The target is a phage-derived Gp49-like protein from Streptosporangiales. Its binding site combines an exposed strand, neighboring helices rich in acidic residues, and a loop near the C-terminus.

Target sequence: MRQELYDIELEPAVEAWLDTLSDRDHAAVEAAVERLAEFGDRMPYGHARDLGDGLWELRFDISRHSVRLTYWLAEGRRAVLLTAFYKTRDRQPRDVERARKVMAECMAGGLEHGAAHRLYEGRG

The starting design is a minibinder of 66 residues: EVVFSLSAGNVEVQVVKKKGNRYYLYLIMRDEEGRVYKRLIFPPSSSSSSEAVRRKAERYLRRYAR

The two are predicted to dock like this:
Amino acid sequence: MRQELYDIELEPAVEAWLDTLSDRDHAAVEAAVERLAEFGDRMPYGHARDLGDGLWELRFDISRHSVRLTYWLAEGRRAVLLTAFYKTRDRQPRDVERARKVMAECMAGGLEHGAAHRLYEGRG
Amino acid sequence: EVVFSLSAGNVEVQVVKKKGNRYYLYLIMRDEEGRVYKRLIFPPSSSSSSEAVRRKAERYLRRYAR
């Protein structure tokens, strides 16, 4: 029986962060995100951490950096990537607070305010 | 830049090539009130062929077109 993958959606901050990465680092992020798409709420211990109140963080390394990629599992088998930050200290509450703010905006907007959001611009 | 797009009904999938060999997929949907929703879909692997990228775009179009 074929497993259905989660759809991975990106908040603009995550897209901007991805644009800063080398091709090698981008490929590492792709691998980590593909695991999230495959496993969803069943991610193995150590690869993801429950931050409470529906907020999660995906954990992996790129080059010399420990990356935390925060996400929320929305209805319809969607994983919405909210923020990315580098783990440099044991506690980084401002980074988590920022992720919670972004998640709250997504939830307040419902499906029409999802990660891909209403910022579609018709300008060429 | 937009390399190509596919559409069916109220749904369009745009494939956008970024620097390097990176492809981003944008899922664009319009509801009955005319509101436009744009979702950035997880990009295919940088090693994917153009055919594989197109097949991924087609799968997303089929999944969301109703």
């Amino acid at each position: 029986m074929r497993q259905e993958l989660y759809d991975i959606e990106l908040e603009p901050a995550v897209e901007a962060w991805l644009d800063t990465l080398s091709d090698r680092d981008h490929a590492a992020v792709e691998a980590a995100v593909e695991r999230l798409a495959e496993f969803g709420d069943r991610m193995p211990y150590g690869h993801a951490r429950d931050l409470g109140d529906g907020l999660w963080e995906l954990r992996f390394d790129i080059s010399r950096h420990s990356v935390r990629l925060t996400y929320w599992l929305a209805e319809g088998r969607r994983a919405v990537l909210l923020t990315a930050f580098y783990k440099t200290r044991d506690r980084q509450p401002r980074d988590v607070e920022r992720a919670r703010k972004v998640m709250a905006e997504c939830m307040a907007g419902g499906l029409e305010h999802g990660a891909a959001h209403r910022l579609y611009e018709g300008r060429g | 830049e937009v390399v190509f797009s596919l559409s069916a009904g109220n749904v369009e999938v745009q494939v956008v090539k970024k620097k390097g060999n990176r492809y981003y997929l944008y899922l664009i949907m319009r509801d009955e009130e005319g509101r436009v929703y744009k979702r950035l879909i997880f990009p295919p692997s940088s090693s994917s062929s153009s055919e594989a990228v197109r097949r991924k775009a087609e799968r997303y179009l089929r999944r969301y077109a109703r």

All structures and binding outcomes described here are computed predictions, with no assay behind them.

At the start, the binder's fourth strand pairs with the target's strand: binder Leu40 and Phe42 form backbone hydrogen bonds with target Leu10 and Ile8, respectively. Around this pairing, binder Lys18, Arg22, Arg39 and Arg63 form salt bridges with acidic target residues. Every mutation is in the binder, and each mutant is compared with its parent, the best design up to that point.

Lys38Ser leaves computed binding about where it was. The lysine, on the fourth strand, rests against target Tyr120; the serine gives this up but forms a backbone hydrogen bond with target Arg118. Its neighbors lose contact with target Leu111 and Ala116. Gains and losses may cancel, and the starting design remains the parent.

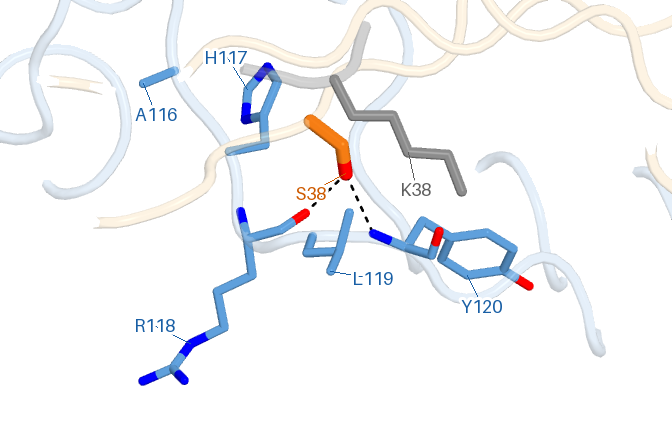
Lys38Ser near target Arg118 and Tyr120, with the old side chain in gray, the new one in orange and target residues in blue. Each close-up shows one of several predicted models, with close polar atoms joined by dashes; the description keeps to bonds found in a majority of the models.

Ile41Val makes no real difference to predicted binding and is not kept. The isoleucine only grazes target Ile8, and the valine only grazes Ile8 and Glu9. Side chains alternate direction along a strand, so a residue between two interface positions can have little contact of its own.

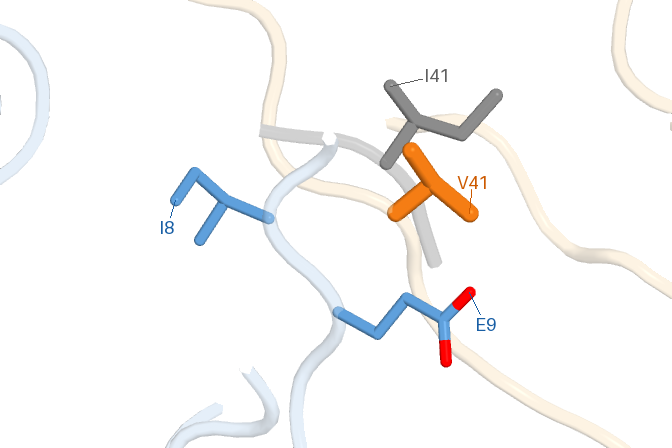
Ile41Val beside target Ile8 and Glu9.

Ser45Arg is predicted to boost binding. The serine, in a loop after the fourth strand, hardly reaches target Glu30, whereas arginine lies against target Ala31 and forms a salt bridge with Glu34. A long, positive side chain appears to suit this acidic helix. This mutant becomes the parent.

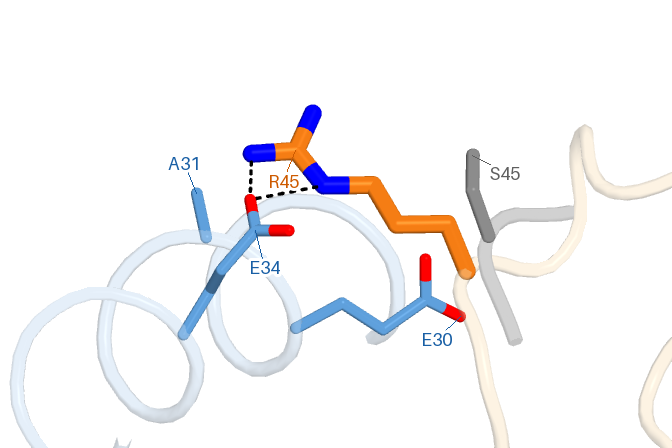
Ser45Arg with target Glu30, Ala31 and Glu34.

Glu1Met is strongly disfavored by the calculation. Neither residue makes a lasting contact with the target, yet the binder shifts and its Arg22 loses hydrogen bonds to the target backbone. The contacts do not explain why a change at the N-terminus has this effect. The parent keeps Glu1.

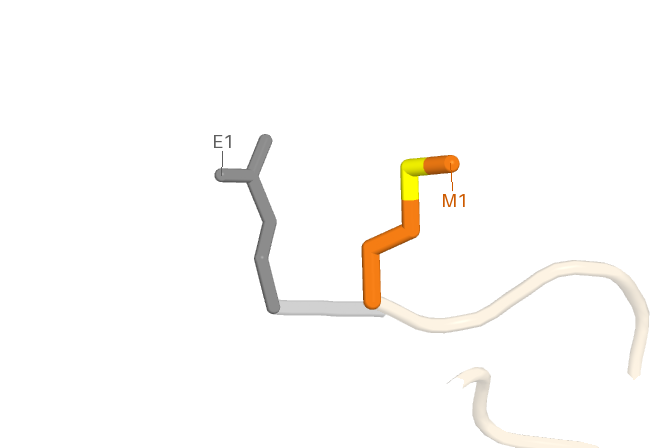
Glu1Met, with no target residue close enough to draw.

With Arg59Asn, computed binding goes down. Arg59, on the binder's helix, forms a salt bridge with target Asp7, while the shorter, neutral asparagine holds no steady contact. The binder moves, and its Ser46 loses hydrogen bonding to target Glu30. The charge pair probably helps position the helix, and Arg59 stays.

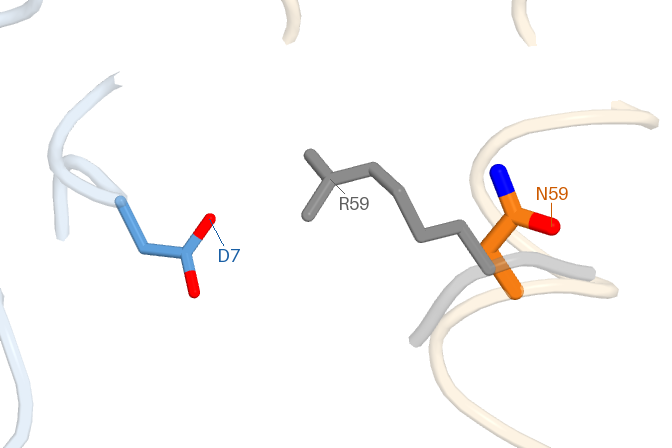
Arg59Asn opposite target Asp7.

Tyr24Arg + Arg63Lys is expected neither to help nor to hurt. On the third strand, Arg24 preserves the tyrosine's contacts with target Glu15, Leu18 and His26 and adds a salt bridge to Asp19. On the helix, Lys63 still pairs with target Asp7 but loses a hydrogen bond to the Gly76 backbone. The two effects cannot be separated, and neither mutation is carried forward.

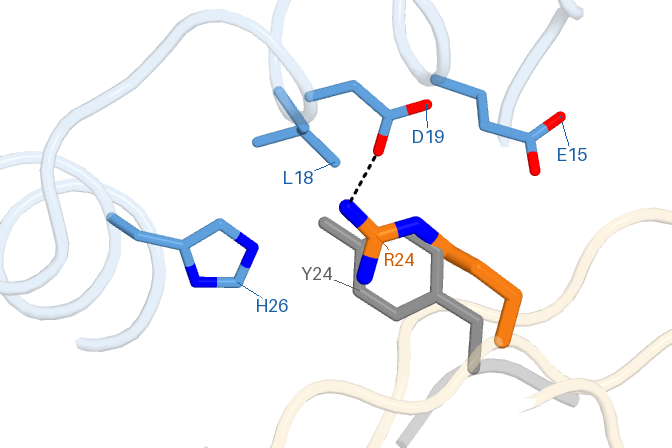
Tyr24Arg among target Glu15, Leu18, Asp19 and His26.

The Tyr24Leu + Arg35Met mutant is less likely to bind, by the model. Leu24 still touches target Glu15 but lacks the tyrosine's packing with Leu18 and hydrogen bond to His26. Binder position 35 trades a glancing contact with target Leu111 for one with Arg118, and the pose shifts. The loss at position 24 is more visible, but either mutation could be responsible, and both are dropped.

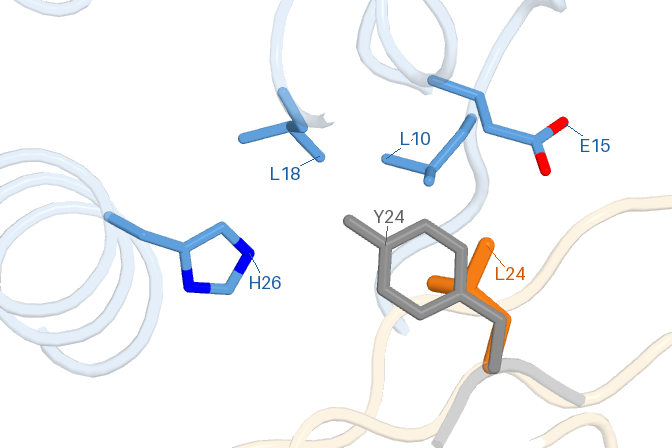
Tyr24Leu with target Leu10, Glu15, Leu18 and His26.

Phe42Val is predicted to diminish binding. The phenyl ring sits in a largely hydrophobic pocket formed by target Ile8, Leu10, Leu18, Val29, Glu30 and Val33. Valine keeps the backbone hydrogen bond to Ile8 but none of that packing, and the binder adopts a different pose. It is probably too small for the pocket, and the parent is unchanged.

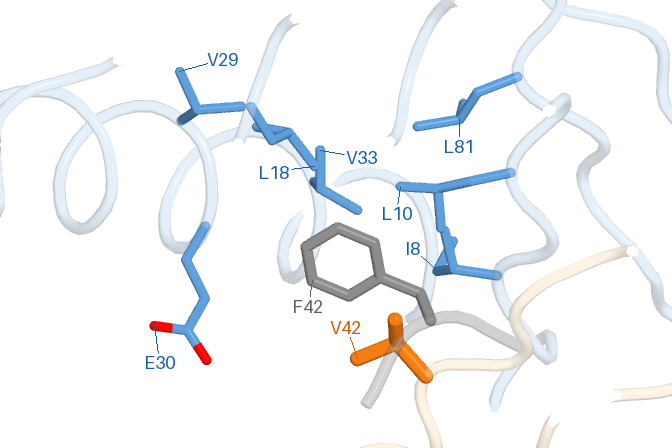
Phe42Val amid target Ile8, Leu10, Leu18, Val29, Glu30 and Val33.

Phe42Leu sends computed binding down as well. Leucine reaches target Ile8, Leu10 and Glu30 but misses Leu18, Val29 and Val33, and the binder shifts. Together with valine, it suggests that hydrophobic character is not enough and that the pocket prefers the bulk of a ring. Phe42 stays.

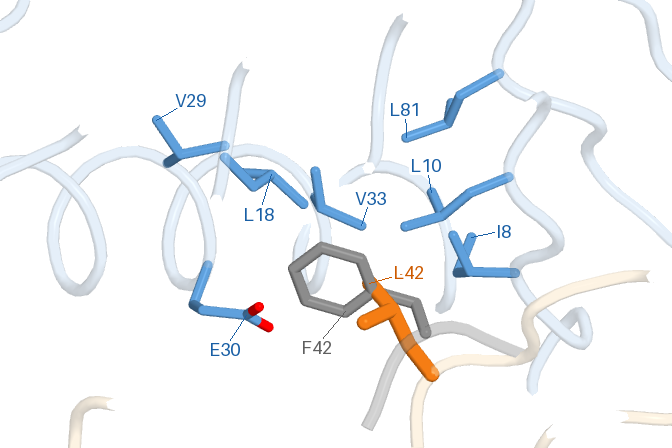
Phe42Leu with target Ile8, Leu10, Leu18, Val29, Glu30 and Val33.

Arg45Asn is expected to hurt binding. The asparagine hydrogen-bonds to target Glu34 through its own backbone, but the salt bridge and the packing against target Ala31 disappear as the pose moves. Both short, neutral residues tried here trail arginine, which points to reach, charge or both. Arg45 is retained.

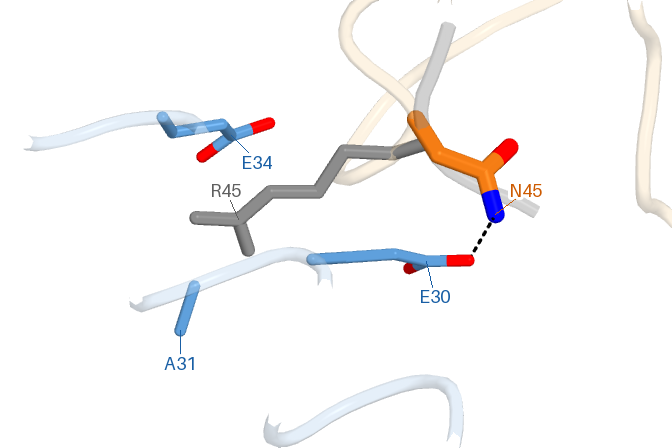
Arg45Asn beside target Glu30, Ala31 and Glu34.

For Tyr26Arg, predicted binding is essentially unchanged. On the third strand, a hydrogen bond to target Glu15 becomes a salt bridge. The binder shifts and gains further salt bridges to target Glu11 and Glu30, while its Arg22 lets go of the target backbone. Extra charge pairs need not bring a net gain, and the parent keeps Tyr26.

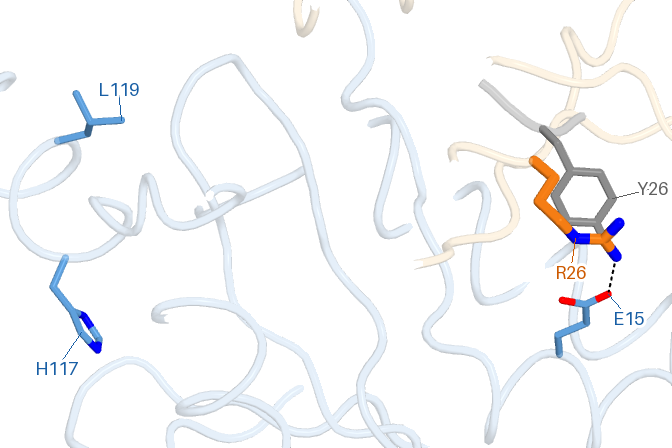
Tyr26Arg near target Glu15, His117 and Leu119.

Arg39Ala is disfavored by the calculation. Arg39, on the fourth strand, forms a salt bridge with target Glu9 and lies against Glu9 and His113. In the shifted pose, alanine touches only target His117. Losing the arginine seems to cost more than any relief of repulsion from nearby target Arg78, and Arg39 remains.

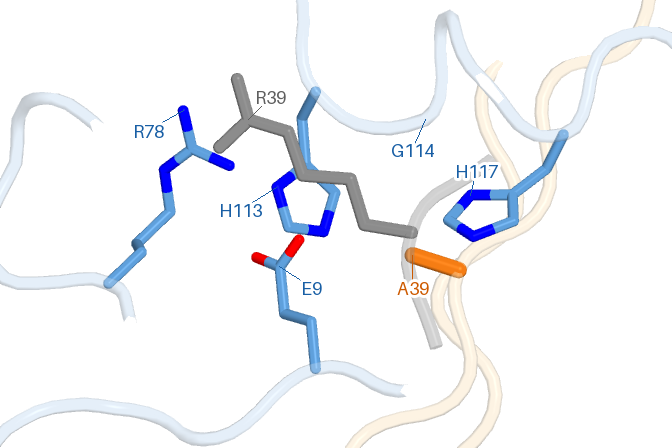
Arg39Ala with target Glu9, Arg78, His113 and His117.

With Arg22Ser + Tyr60His, computed binding goes up sharply. Binder Arg22, on the third strand, hydrogen-bonds to the backbone of target Leu18, Leu21 and Ser22, pairs with Asp23 and leans on His26. The serine replacing it hydrogen-bonds to target Glu30 instead. The binder resettles, bringing its Lys19 to target Asp19 and His26 and its Tyr24 to target Glu30. On the helix, His60 keeps the tyrosine's packing against target Asp7 without the hydrogen bond. This comparison alone cannot divide the credit, and both mutations enter the new parent.

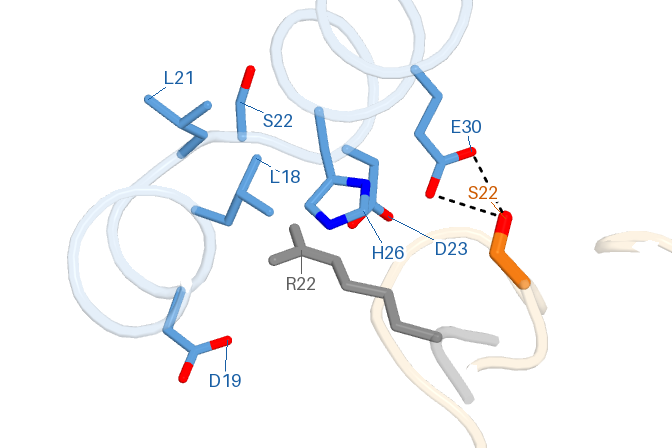
Binder Arg22Ser with target Leu18, Leu21, Ser22, Asp23, His26 and Glu30.

Tyr37Arg makes the design much less likely to bind, by the model. In this parent, the fourth-strand tyrosine nestles against Gly110, Ala116 and Leu119 of the target's C-terminal loop. Arginine finds no stable partner, and the pose shifts. This uncharged patch plausibly suits a ring better than a flexible, charged chain, so Tyr37 stays.

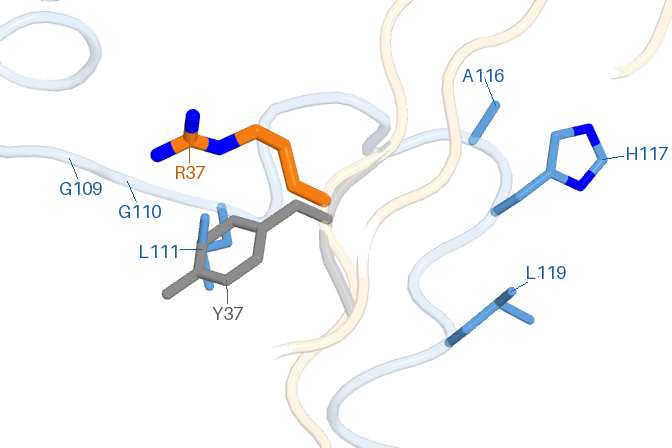
Tyr37Arg near target Gly110, Leu111, Ala116 and Leu119.

Ser22Arg is predicted to diminish binding greatly. The restored arginine recovers its old contacts around target Asp23, but the binder shifts and its Lys19 loses target Asp19 and His26. Because His60 is still present, this reversal isolates position 22 and shows that the serine matters in this parent. Despite its richer contacts, arginine seems to hold the whole binder in a poorer position. Serine is kept.

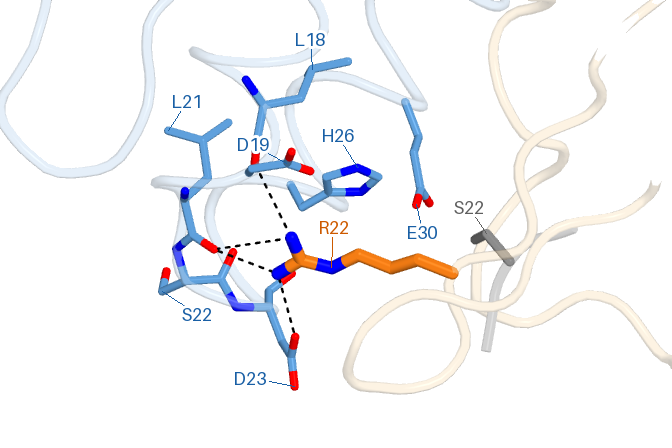
Binder Ser22Arg with target Leu18, Asp19, Leu21, Asp23, His26 and Glu30.

Phe42Tyr is neither favored nor disfavored by the calculation. Tyrosine preserves the backbone pairing and the packing with target Ile8, Glu30, Val33 and Glu34, and adds a hydrogen bond to Glu34. This fits the pocket's apparent preference for a ring, with no evident benefit from the hydroxyl. The parent retains Phe42.

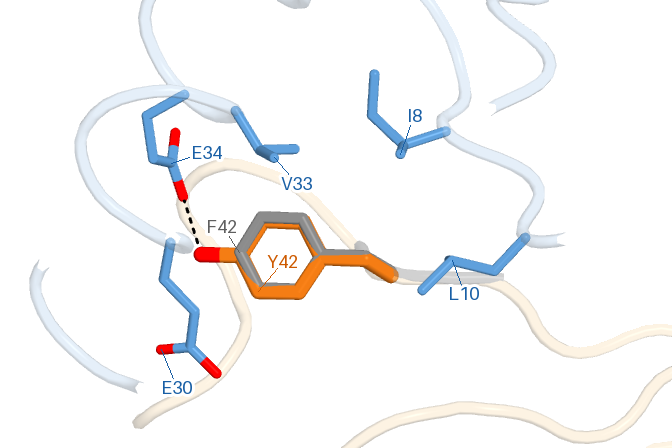
Phe42Tyr among target Ile8, Leu10, Glu30, Val33 and Glu34.

Gln14Glu + Phe42Tyr drives computed binding far down. Tyr42 stays in the pocket, now touching target Leu10 and His26 in place of Glu34, and binder Tyr24 loses target Glu30. Since Phe42Tyr alone is neutral, the drop points to Gln14Glu, by itself or in combination. Position 14, on the second strand, has no steady target contact with either residue, so repulsion from the acidic site is only a guess. The mutant is discarded.

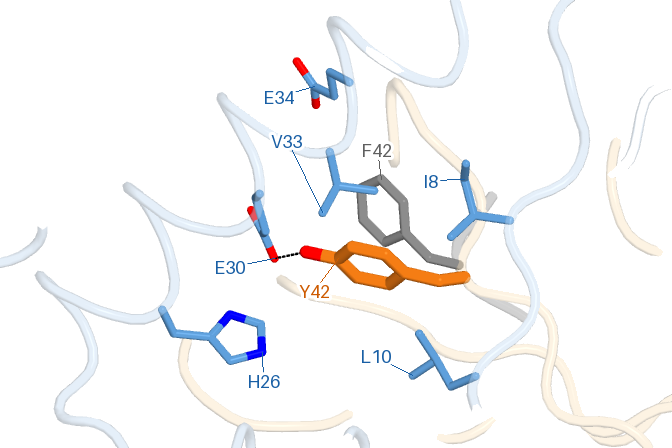
Phe42Tyr in the double mutant, with target Ile8, Leu10, His26, Glu30 and Val33.

Ser22Arg + Arg63Lys is expected to hurt binding badly. Arg22 again grips the region around target Asp23, the pose shifts, and binder Lys19 and Tyr24 lose their packing against target His26. Lys63 preserves the links to target Asp7 and Gly76. Ser22Arg alone causes a large drop, so it probably accounts for this one. The parent stands.

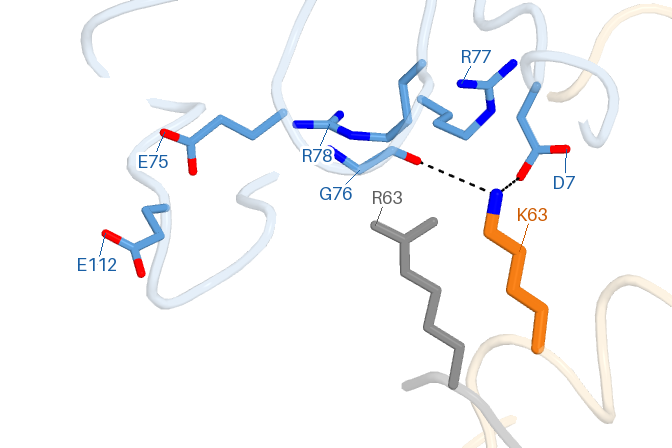
Arg63Lys near target Asp7, Gly76 and Arg78.

Gln14Glu + Lys38Glu is heavily disfavored by the calculation and is not kept. Glu38 maintains the packing against target Tyr120 and gains a salt bridge with Arg123, while Glu14 again has no lasting partner. Binder Tyr24 loses target Glu30, and binder Tyr37 loses target Ala116. Both mutants containing Gln14Glu fare poorly, perhaps because of added negative charge, but a contribution from Lys38Glu cannot be excluded.

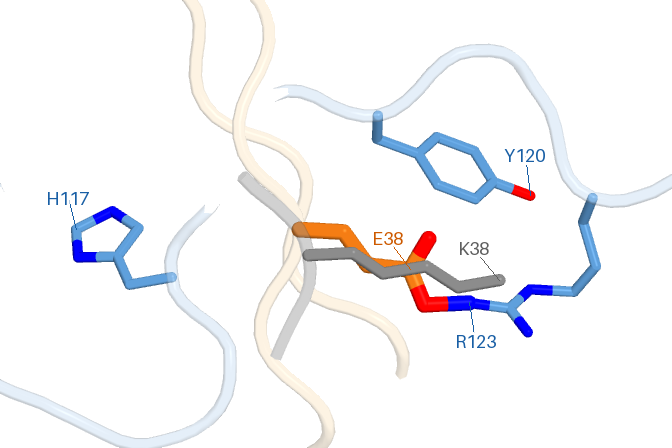
Lys38Glu with target His117, Tyr120 and Arg123.

The best design overall carries Arg22Ser + Ser45Arg + Tyr60His and is far more likely to bind than the starting design, by the model, with a confidently predicted interface. Its sequence is: EVVFSLSAGNVEVQVVKKKGNSYYLYLIMRDEEGRVYKRLIFPPRSSSSSEAVRRKAERHLRRYAR

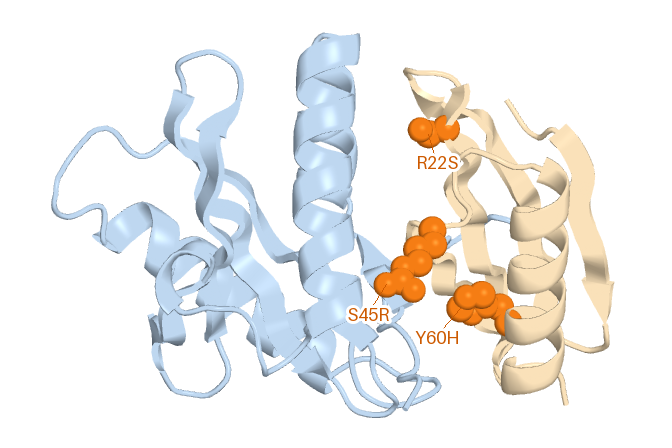
The final complex, with the target in pale blue, the binder in pale orange and the side chains changed by Arg22Ser + Ser45Arg + Tyr60His as orange spheres.

Against this target, the predictions favor a binder strand that pairs with target Ile8 and Leu10 through positions 42 and 40, with aromatic side chains along it. Position 42 does best with phenylalanine or tyrosine in the pocket by target Val33, and Tyr37 covers the target's C-terminal loop.

Around that core, they favor long, positive side chains that reach particular acids: binder Arg39 at target Glu9, Arg59 at target Asp7, and Arg45 at the acidic helix, where it pairs with target Glu38 in the final pose. Position 63 also meets target Asp7, as either arginine or lysine. Position 22 does better with a small serine, which appears to let binder Lys19 and Tyr24 settle against target His26 and Glu30.

The predictions argue against smaller aliphatic residues at binder position 42, arginine at 22 or 37, and short, neutral residues at 39, 45 or 59. They also warn against methionine at position 1 and probably glutamate at 14, even though neither makes steady contact with the target.